Researcher: The target is a LysR family transcriptional regulator from Gammaproteobacteria, and the binder is a nanobody.

Target sequence: MKTDLNDLYYFVKVVQHGGFASASREIDIPKSKLSRRILLLEERLGVRLINRNTRQFDVTELGREYYHQCQNMILGAEAAQQVIERNQAEPCGAV

Starting nanobody sequence: QVQLQESGGGLVQAGGSLRLSCAASERIDDFIVMGWFRQAPGREREFLAQILIKARVPYYAESVKDRTTISRDNAKNTVYLEMNNLNADDTGIYFCAASNSPGNTPPEGYKYWGQGTQVTVSS

A model of the two together, with the target as the first chain:
């Protein structure tokens, strides 16, 4: 995998919160870093995910499809972590 | 206290369309996501569609995506569900839901729920 998975997380948060400034505040990552990492992601993919030519925050059609897959990845990572935490937290040593 | 109110339900002819509305007691821009679910008698609640409120990014259940549209009002307090080509299997109670956090899709991530509106499809 050539893509830094953190860039997918940044993209998900920017879309969920409707912009770079709001995402920056939510996840405590500088707005300039979010913008730069997502631009680099788009460059590596060879597509635009976010329209920058509009006054309002706007996600491209491909960006919408990409968002859904990226969100599934994040949910999968959370589920994987929960499997480990469940086994470690159970008093009876679950099998 | 967040309250969601569905409207637009009722009796619909097979092959017809429905348009449901969900009005929120607060500005919907305070939510990250709003969605629609339905429940037929004796069955589990089924996800239909959701929309990211600020980005206006929709997502649809595969079973209904060909004939379903979710959208939001420009005035920011209402989300709509439109569904075409209805059949008897579409009969059920339709629920609006919302969350302030980007939880899972389906229902586990939704914190606020309306009381539901009955849709009945007749032949």

Modeller: Every structure and binding outcome we discuss is computed, not measured, and any of them may be mistaken.

Researcher: The first mutant carries V57M + Y59R in CDR2 and P106A in CDR3. Is it a worse binder than the starting design?

Modeller: No, it is predicted to bind better, so all three mutations enter the working design. V57 lies against the target's V59 and R64. M57 keeps both and adds the target's V15 and Y67, probably because methionine's longer nonpolar side chain covers more surface. Residue 59 stays against the target's H68 as either tyrosine or arginine, and residue 106 has no lasting contact either way. The backbone hydrogen bond from the binder's P58 to H68 disappears, so the gain comes despite a loss. The three mutations arrive together, so none can claim the credit alone.

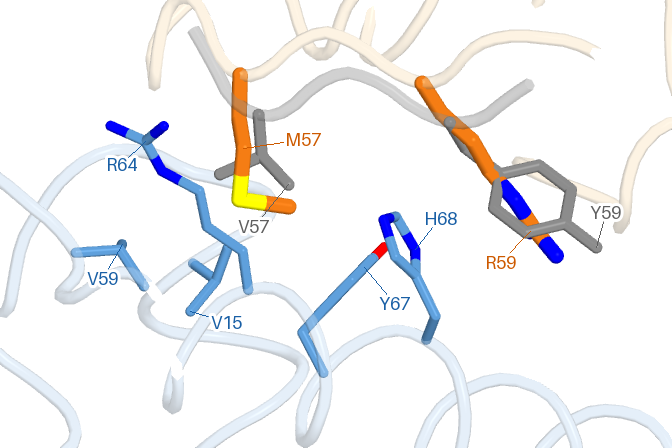
V57M + Y59R near the target's V15, V59, R64, Y67 and H68, with the old side chains gray, the new ones orange and the target's residues blue. Only one of the repeated predictions is pictured each time, with dashes for its possible hydrogen bonds; the description keeps to bonds found in a majority of the models.

Researcher: Next is I32L in CDR1 with P102D + K111A in CDR3. Harmful or helpful to the complex?

Modeller: Helpful, by the prediction, and all three are carried forward. I32 touches the target's Q16 and H17, while L32 keeps only Q16. The larger change is at 102. Proline rests on Q16, with its backbone hydrogen-bonded to Q71. Aspartate keeps that backbone bond, leans on Q71 and adds a side-chain hydrogen bond to the target's Y67. Nearby, the binder's N104 gains a hydrogen bond to N72. A polar side chain plausibly suits this stretch of the target better than proline, though the mutant doesn't isolate that effect. Residue 111 makes no steady contact before or after.

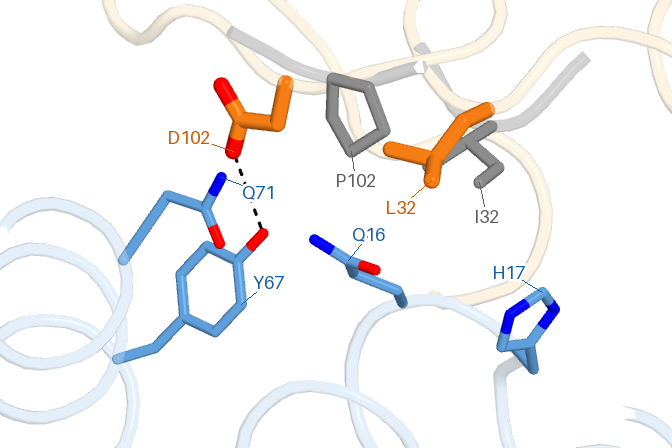
P102D + I32L beside the target's Q16, H17, Y67 and Q71.

Researcher: What happens to binding when the working design takes R59Y in CDR2 and G103S in CDR3?

Modeller: Binding probably deteriorates, and by a lot, so the working design stays as it was. Y59 still lies against the target's H68, as R59 does. G103 only grazes L75, whereas S103 forms a backbone hydrogen bond to Q71. The binder's L52 also picks up V15. Against those gains, D102 loses its backbone bond to Q71 and N104 loses its bond to N72. Those lost polar contacts may explain the drop, but the mutant can't say which mutation causes it.

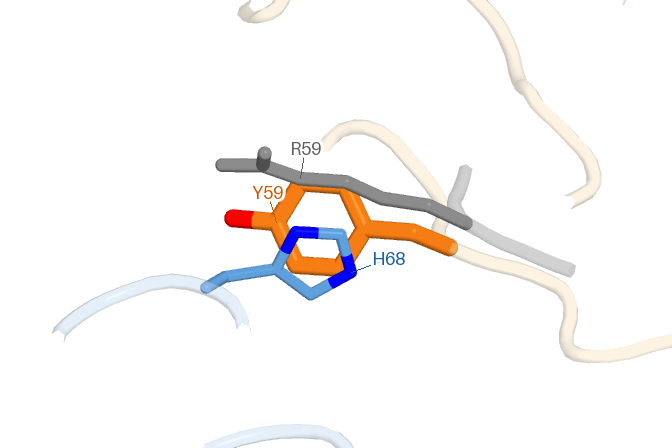
R59Y facing the target's H68.

Researcher: Does L32V + L52Q, one mutation in CDR1 and one in CDR2, confer improved recognition?

Modeller: No, recognition is predicted to worsen greatly, and neither mutation is kept. In the working design, L32 lies on the target's Q16 and L52 on its Y67. With V32 and Q52, the model can't settle on a reliable placement, so there are no new contacts to interpret. One plausible factor is that polar glutamine makes a poorer partner than leucine for Y67's aromatic ring. The shorter V32 could contribute too.

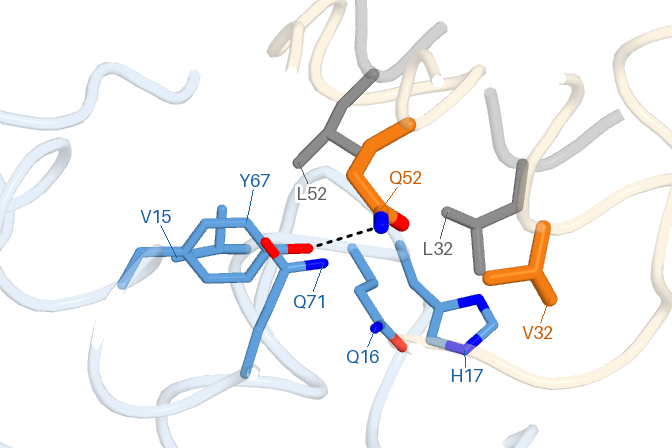
L52Q + L32V near the target's V15, Q16, H17, Y67 and Q71.

Researcher: Weaker or stronger: the binder with L32V, K54R in CDR2 and N104R in CDR3?

Modeller: Weaker, according to the prediction, and the working design is unchanged. V32 holds on to the target's Q16, and R54 stays on H17 as K54 does. But R54 also comes near the target's R25, another positive charge, and that repulsion may cost something. At 104, asparagine's hydrogen bond to N72 gives way to arginine lying against L75. L52 gains V15, which evidently isn't enough to compensate. How much each mutation costs remains open.

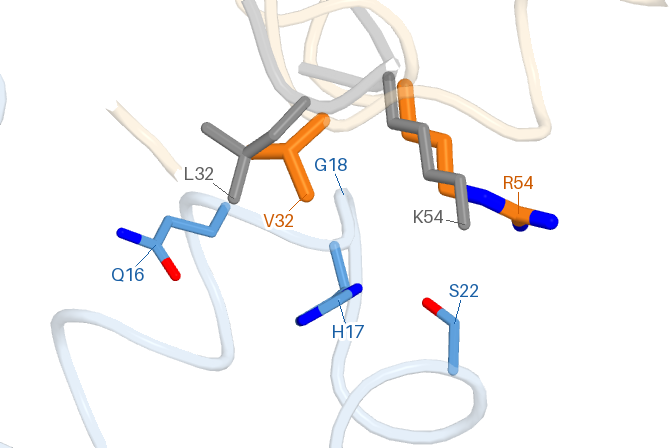
K54R + L32V near the target's H17, Q16, G18 and S22.

Researcher: Now A55M + R59S in CDR2 and D102F in CDR3. Is this mutant a worse binder than the working design?

Modeller: Yes, it is predicted to bind far worse, and all three are dropped. A55 sits on the target's F57, R59 on H68, and D102 bonds to Y67 and Q71. The model finds no dependable position for the mutant. Serine is short and uncharged where arginine is long and positive, and phenylalanine can't replace aspartate's side-chain hydrogen bond. Either could matter, as could the bulkier M55.

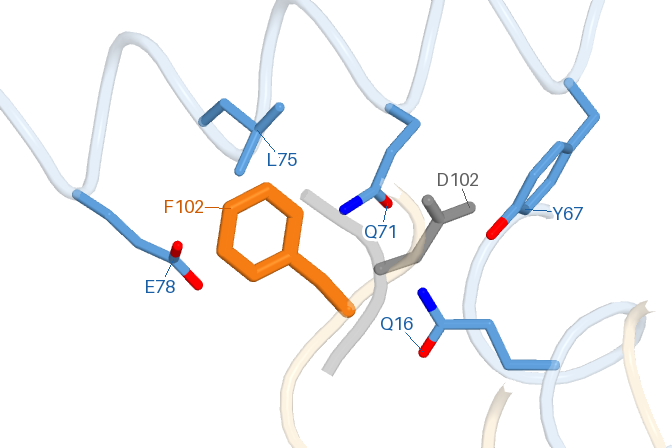
D102F laid onto the earlier design's pose, with the target's Q16, Y67, Q71, L75 and E78.

Researcher: G103V + T105L puts two nonpolar side chains into CDR3. Is that harmful or helpful?

Modeller: Helpful, by the prediction, and both join the working design. G103 merely skims the target's L75, while V103 lies against Q16. T105 has no steady contact, while L105 settles on L75. Elsewhere, Q50 gains a hydrogen bond to Q71, L52 gains V15, and L32 moves from Q16 to H17. D102 gives up its bonds to Y67 and Q71. The added nonpolar contact probably outweighs those losses, but the two mutations can't be separated here.

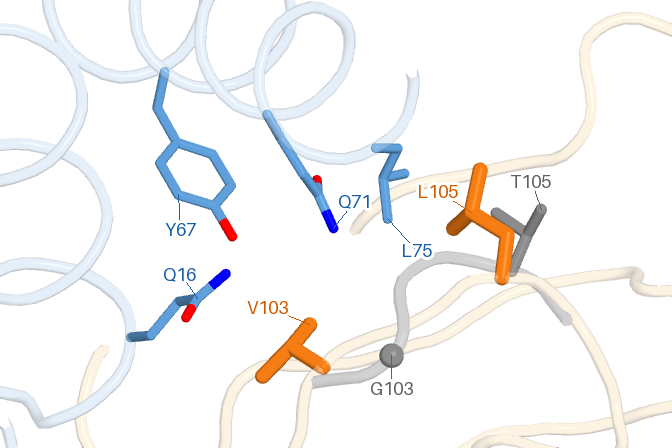
G103V + T105L with the old binder laid onto the new pose, near the target's Q16, Y67, Q71 and L75.

Researcher: What happens to binding with A55P in CDR2 and V103G + A111K in CDR3?

Modeller: Binding probably deteriorates sharply, so the working design stands. P55 loses A55's contact with the target's F57 and only brushes V15 and G18. G103 gives up valine's contact with Q16, though its backbone bonds to Q71. L32 returns to Q16, and R59's side chain bonds to the backbone of H68. Residue 111 touches nothing steadily in either form. Loss of side-chain contact at 55 and 103 is a reasonable explanation, with the share of each unknown.

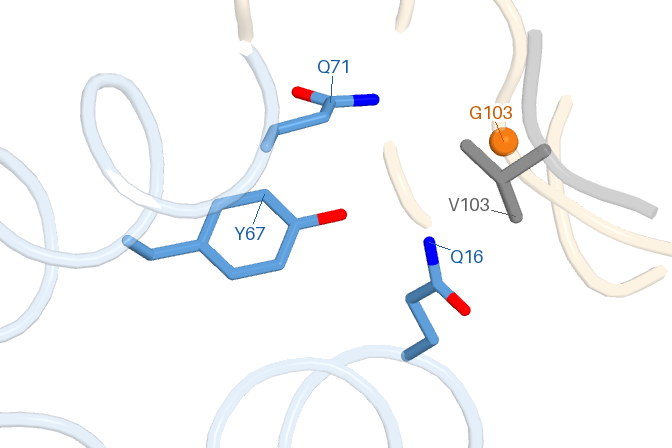
V103G near the target's Q16, Y67 and Q71.

Researcher: Does R56T + R59K, both in CDR2, confer improved recognition?

Modeller: No, recognition is predicted to be far worse, and neither is adopted. R56 scarcely meets the target's Q56, and T56 doesn't meet it at all. R59 does much more: it lies on H68 and hydrogen-bonds to Q71 and N72. K59 keeps only the N72 bond. Q50 also loses Q71, L52 loses V15, and A55 loses F57. Since lysine is positive too, charge alone doesn't appear to be enough at 59, although R56T comes along with it.

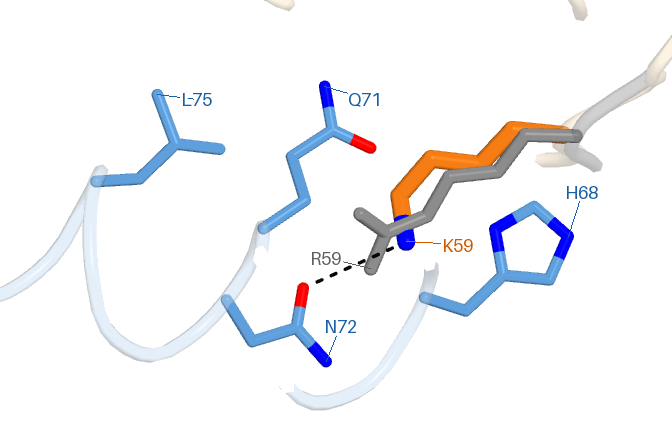
R59K near the target's H68, Q71, N72 and L75.

Researcher: Weaker or stronger: the binder with L52F + M57A in CDR2 and L105H in CDR3?

Modeller: Much weaker, as predicted, and nothing is carried forward. L52 touches the target's V15, Q16 and Y67; M57 touches V15, V59, R64 and Y67; L105 touches L75. With all three replaced, the computed complex has no trustworthy arrangement. A57 is probably too small to cover what M57 covers. F52 is nonpolar but bulkier than leucine, so it may fit less well, and H105 is more polar than the leucine it replaces.

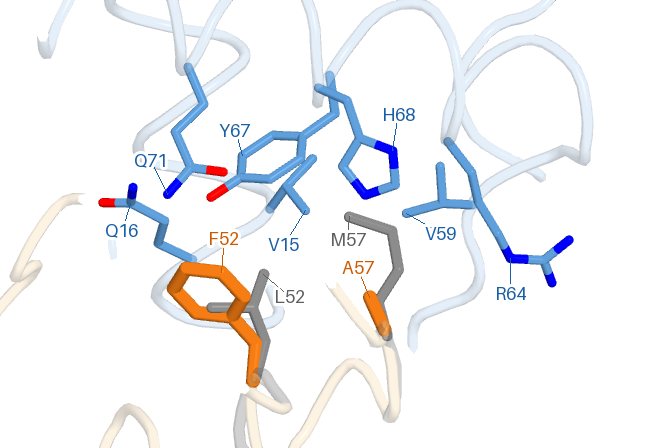
M57A + L52F laid onto the earlier design's pose, near the target's V15, Q16, V59, R64, Y67, H68 and Q71.

Researcher: Is the binder worse than the working design after R56Y + P58D in CDR2 and N104V in CDR3?

Modeller: Yes, it is predicted to bind worse, and the working design keeps its original residues. Y56 gains a backbone hydrogen bond to the target's R64. D58 retains the backbone bond to H68 that P58 makes. N104 rests on L75, but V104 only skims L75 and E78. A55 swaps F57 for V15, and M57 adds H68. With gains and losses this mixed, the contacts don't clearly explain the result.

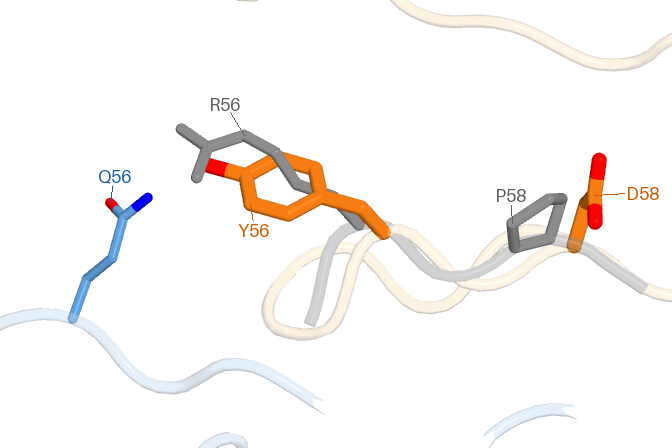
P58D + R56Y near the target's Q56.

Researcher: M57V in CDR2 joins V103S + L105T in CDR3. Harmful or helpful?

Modeller: Harmful, and strongly so in the prediction; all three are rejected. V57 keeps the target's V59, R64 and Y67 but loses V15. S103 trades valine's contact with Q16 for hydrogen bonds to Q16 and Q71, while T105 loses L75 entirely. L32 gains Q16 and A55 gains V15. The likely lesson is that extra hydrogen bonds don't make up for lost nonpolar contact, though three mutations share the blame.

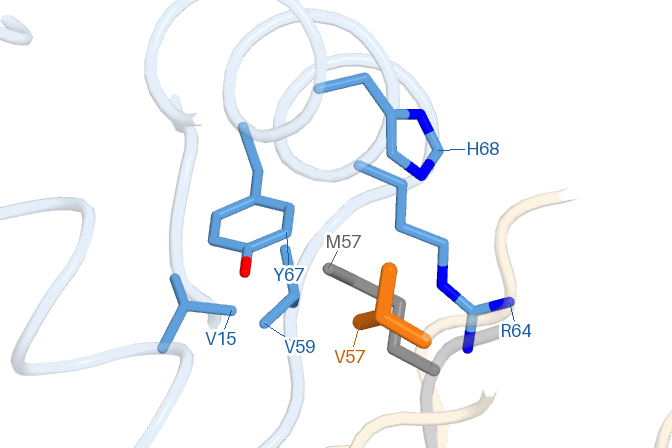
M57V near the target's V15, V59, R64, Y67 and H68.

Researcher: What happens to binding with K54F + P58G in CDR2 and N104Q in CDR3?

Modeller: Binding probably deteriorates badly, so none of them stays. In the working design, K54 lies on the target's H17, P58's backbone bonds to H68, and N104 rests on L75. The mutant's placement is too uncertain to show what replaces these. F54 removes a positive charge and G58 removes a side chain, but the prediction doesn't reveal which change matters.

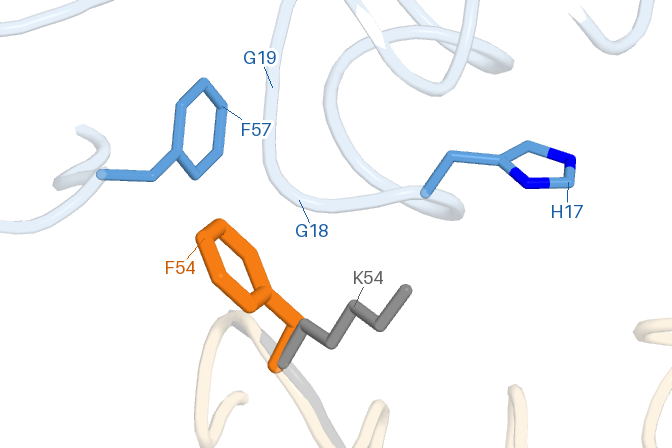
K54F laid onto the earlier design's pose, near the target's H17, G18, G19 and F57.

Researcher: Does L32M + K54H + V103S, spread over all three CDRs, confer improved recognition?

Modeller: No, recognition is predicted to worsen greatly, and the working design remains. M32 moves from the target's H17 to Q16. H54 still sits on H17, as K54 does. S103 loses Q16 and just grazes Q71 and L75. Q50 also drops its bond to Q71, and L105 comes away from L75. The small, polar serine may weaken this CDR3 contact, but the other mutations could contribute.

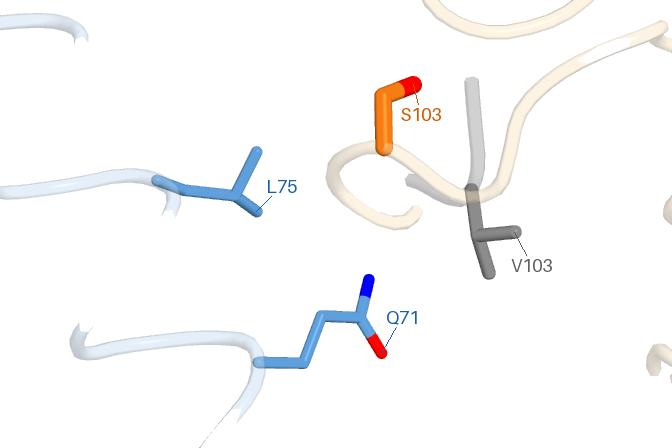
V103S with the old binder laid onto the new pose, near the target's Q71 and L75.

Researcher: Weaker or stronger: the binder with L32S, M57D and V103N?

Modeller: Far weaker, by the prediction, and all three are discarded. They replace nonpolar side chains that meet H17, the V15–V59–R64–Y67 patch and Q16 on the target. No convincing bound arrangement emerges. D57 could in principle attract the positive R64, but a charged side chain is probably a poor match for V15 and V59.

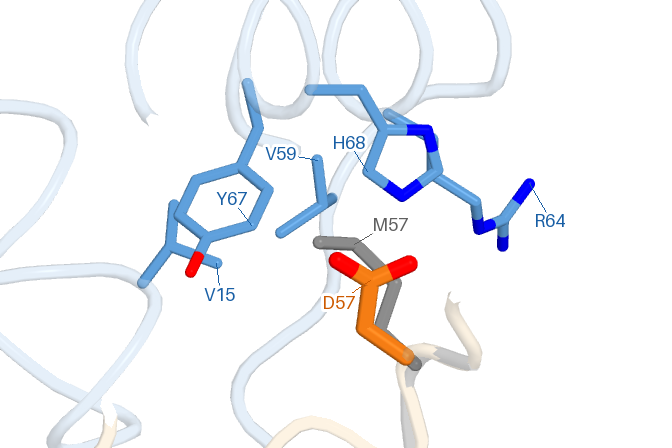
M57D laid onto the earlier design's pose, near the target's V15, V59, R64, Y67 and H68.

Researcher: M57I in CDR2, with V103S + A111E in CDR3: a worse binder than the working design?

Modeller: Yes, worse by the prediction, so M57, V103 and A111 stay. I57 keeps the target's V59 and R64 and reaches H68, but loses V15 and Y67. S103 hydrogen-bonds to Q16 and Q71 in place of valine's packing. A55 loses F57, and residue 111 remains without steady contact. Isoleucine is nonpolar like methionine but shorter, which may explain its narrower reach.

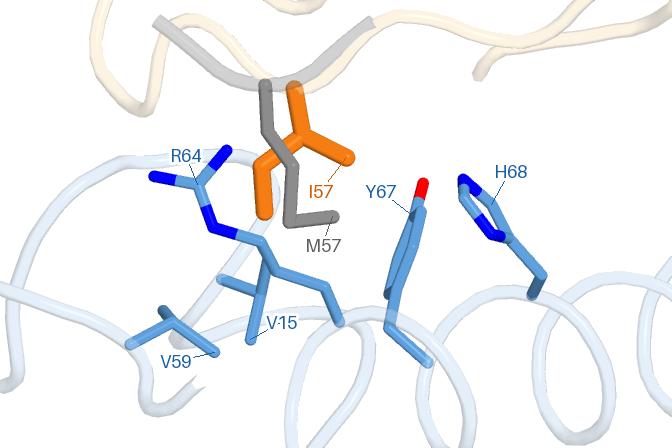
M57I near the target's V15, V59, R64, Y67 and H68.

Researcher: And K54L + R56L in CDR2 with L105M in CDR3: harmful or helpful?

Modeller: Harmful, with a large predicted loss, and the working design is kept. K54 contacts the target's H17, R56 barely reaches Q56, and L105 sits on L75. The mutant has no placement firm enough to compare. Two positive charges vanish, which may hurt, but the exchange of L105 for methionine can't be excluded.

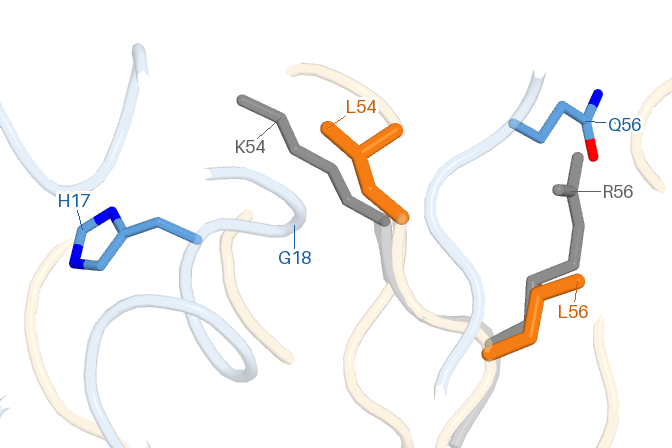
K54L + R56L laid onto the earlier design's pose, near the target's H17, G18 and Q56.

Researcher: Which design is best overall?

Modeller: The one carrying V57M + Y59R + P106A + I32L + P102D + K111A + G103V + T105L. It is predicted to bind far better than the starting design, and its modelled interface is confident.

Final nanobody sequence: QVQLQESGGGLVQAGGSLRLSCAASERIDDFLVMGWFRQAPGREREFLAQILIKARMPRYAESVKDRTTISRDNAKNTVYLEMNNLNADDTGIYFCAASNSDVNLAPEGYAYWGQGTQVTVSS

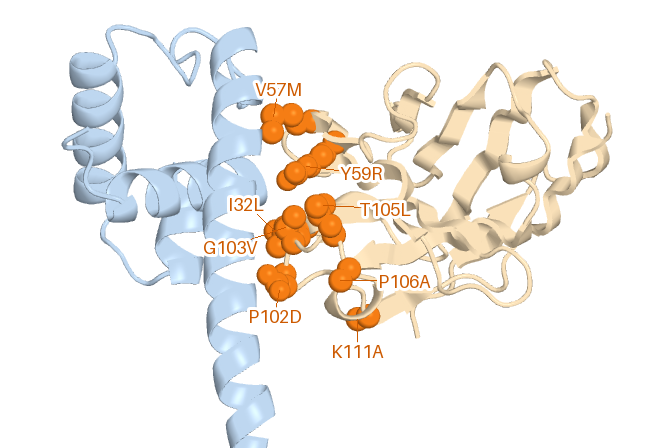
The whole final complex, with the target pale blue, the binder pale orange and the side chains that differ from the start shown as orange spheres.

Researcher: What does this target want from a binder?

Modeller: The predictions favor a nonpolar core in CDR2. Position 57 wants methionine's length across V15, V59, R64 and Y67; valine, isoleucine, alanine and aspartate all appear in weaker mutants. Position 52 favors leucine against V15, Q16 and Y67, over glutamine or phenylalanine.

Around that core, R59 serves H68, Q71 and N72, and tyrosine, serine and lysine all accompany large losses. K54 suits H17 better than the arginine, phenylalanine, histidine or leucine mutants do. A55 is best left small, and P58 is best left alone.

In CDR3, the predictions favor V103 on Q16 and L105 on L75, and advise against returning to glycine or serine at 103 or threonine at 105. N104 also appears worth keeping beside L75. D102 is less settled: aspartate arrives with a gain and phenylalanine with a loss, yet in the final design D102 sits near the target's negative E78. In CDR1, leucine at 32 is favored over valine, methionine or serine.

Most of these comparisons involve several mutations at once, so they are preferences, not proofs. The broad advice is to protect the nonpolar contacts, keep R59's polar ones, and not expect new hydrogen bonds to pay for lost packing.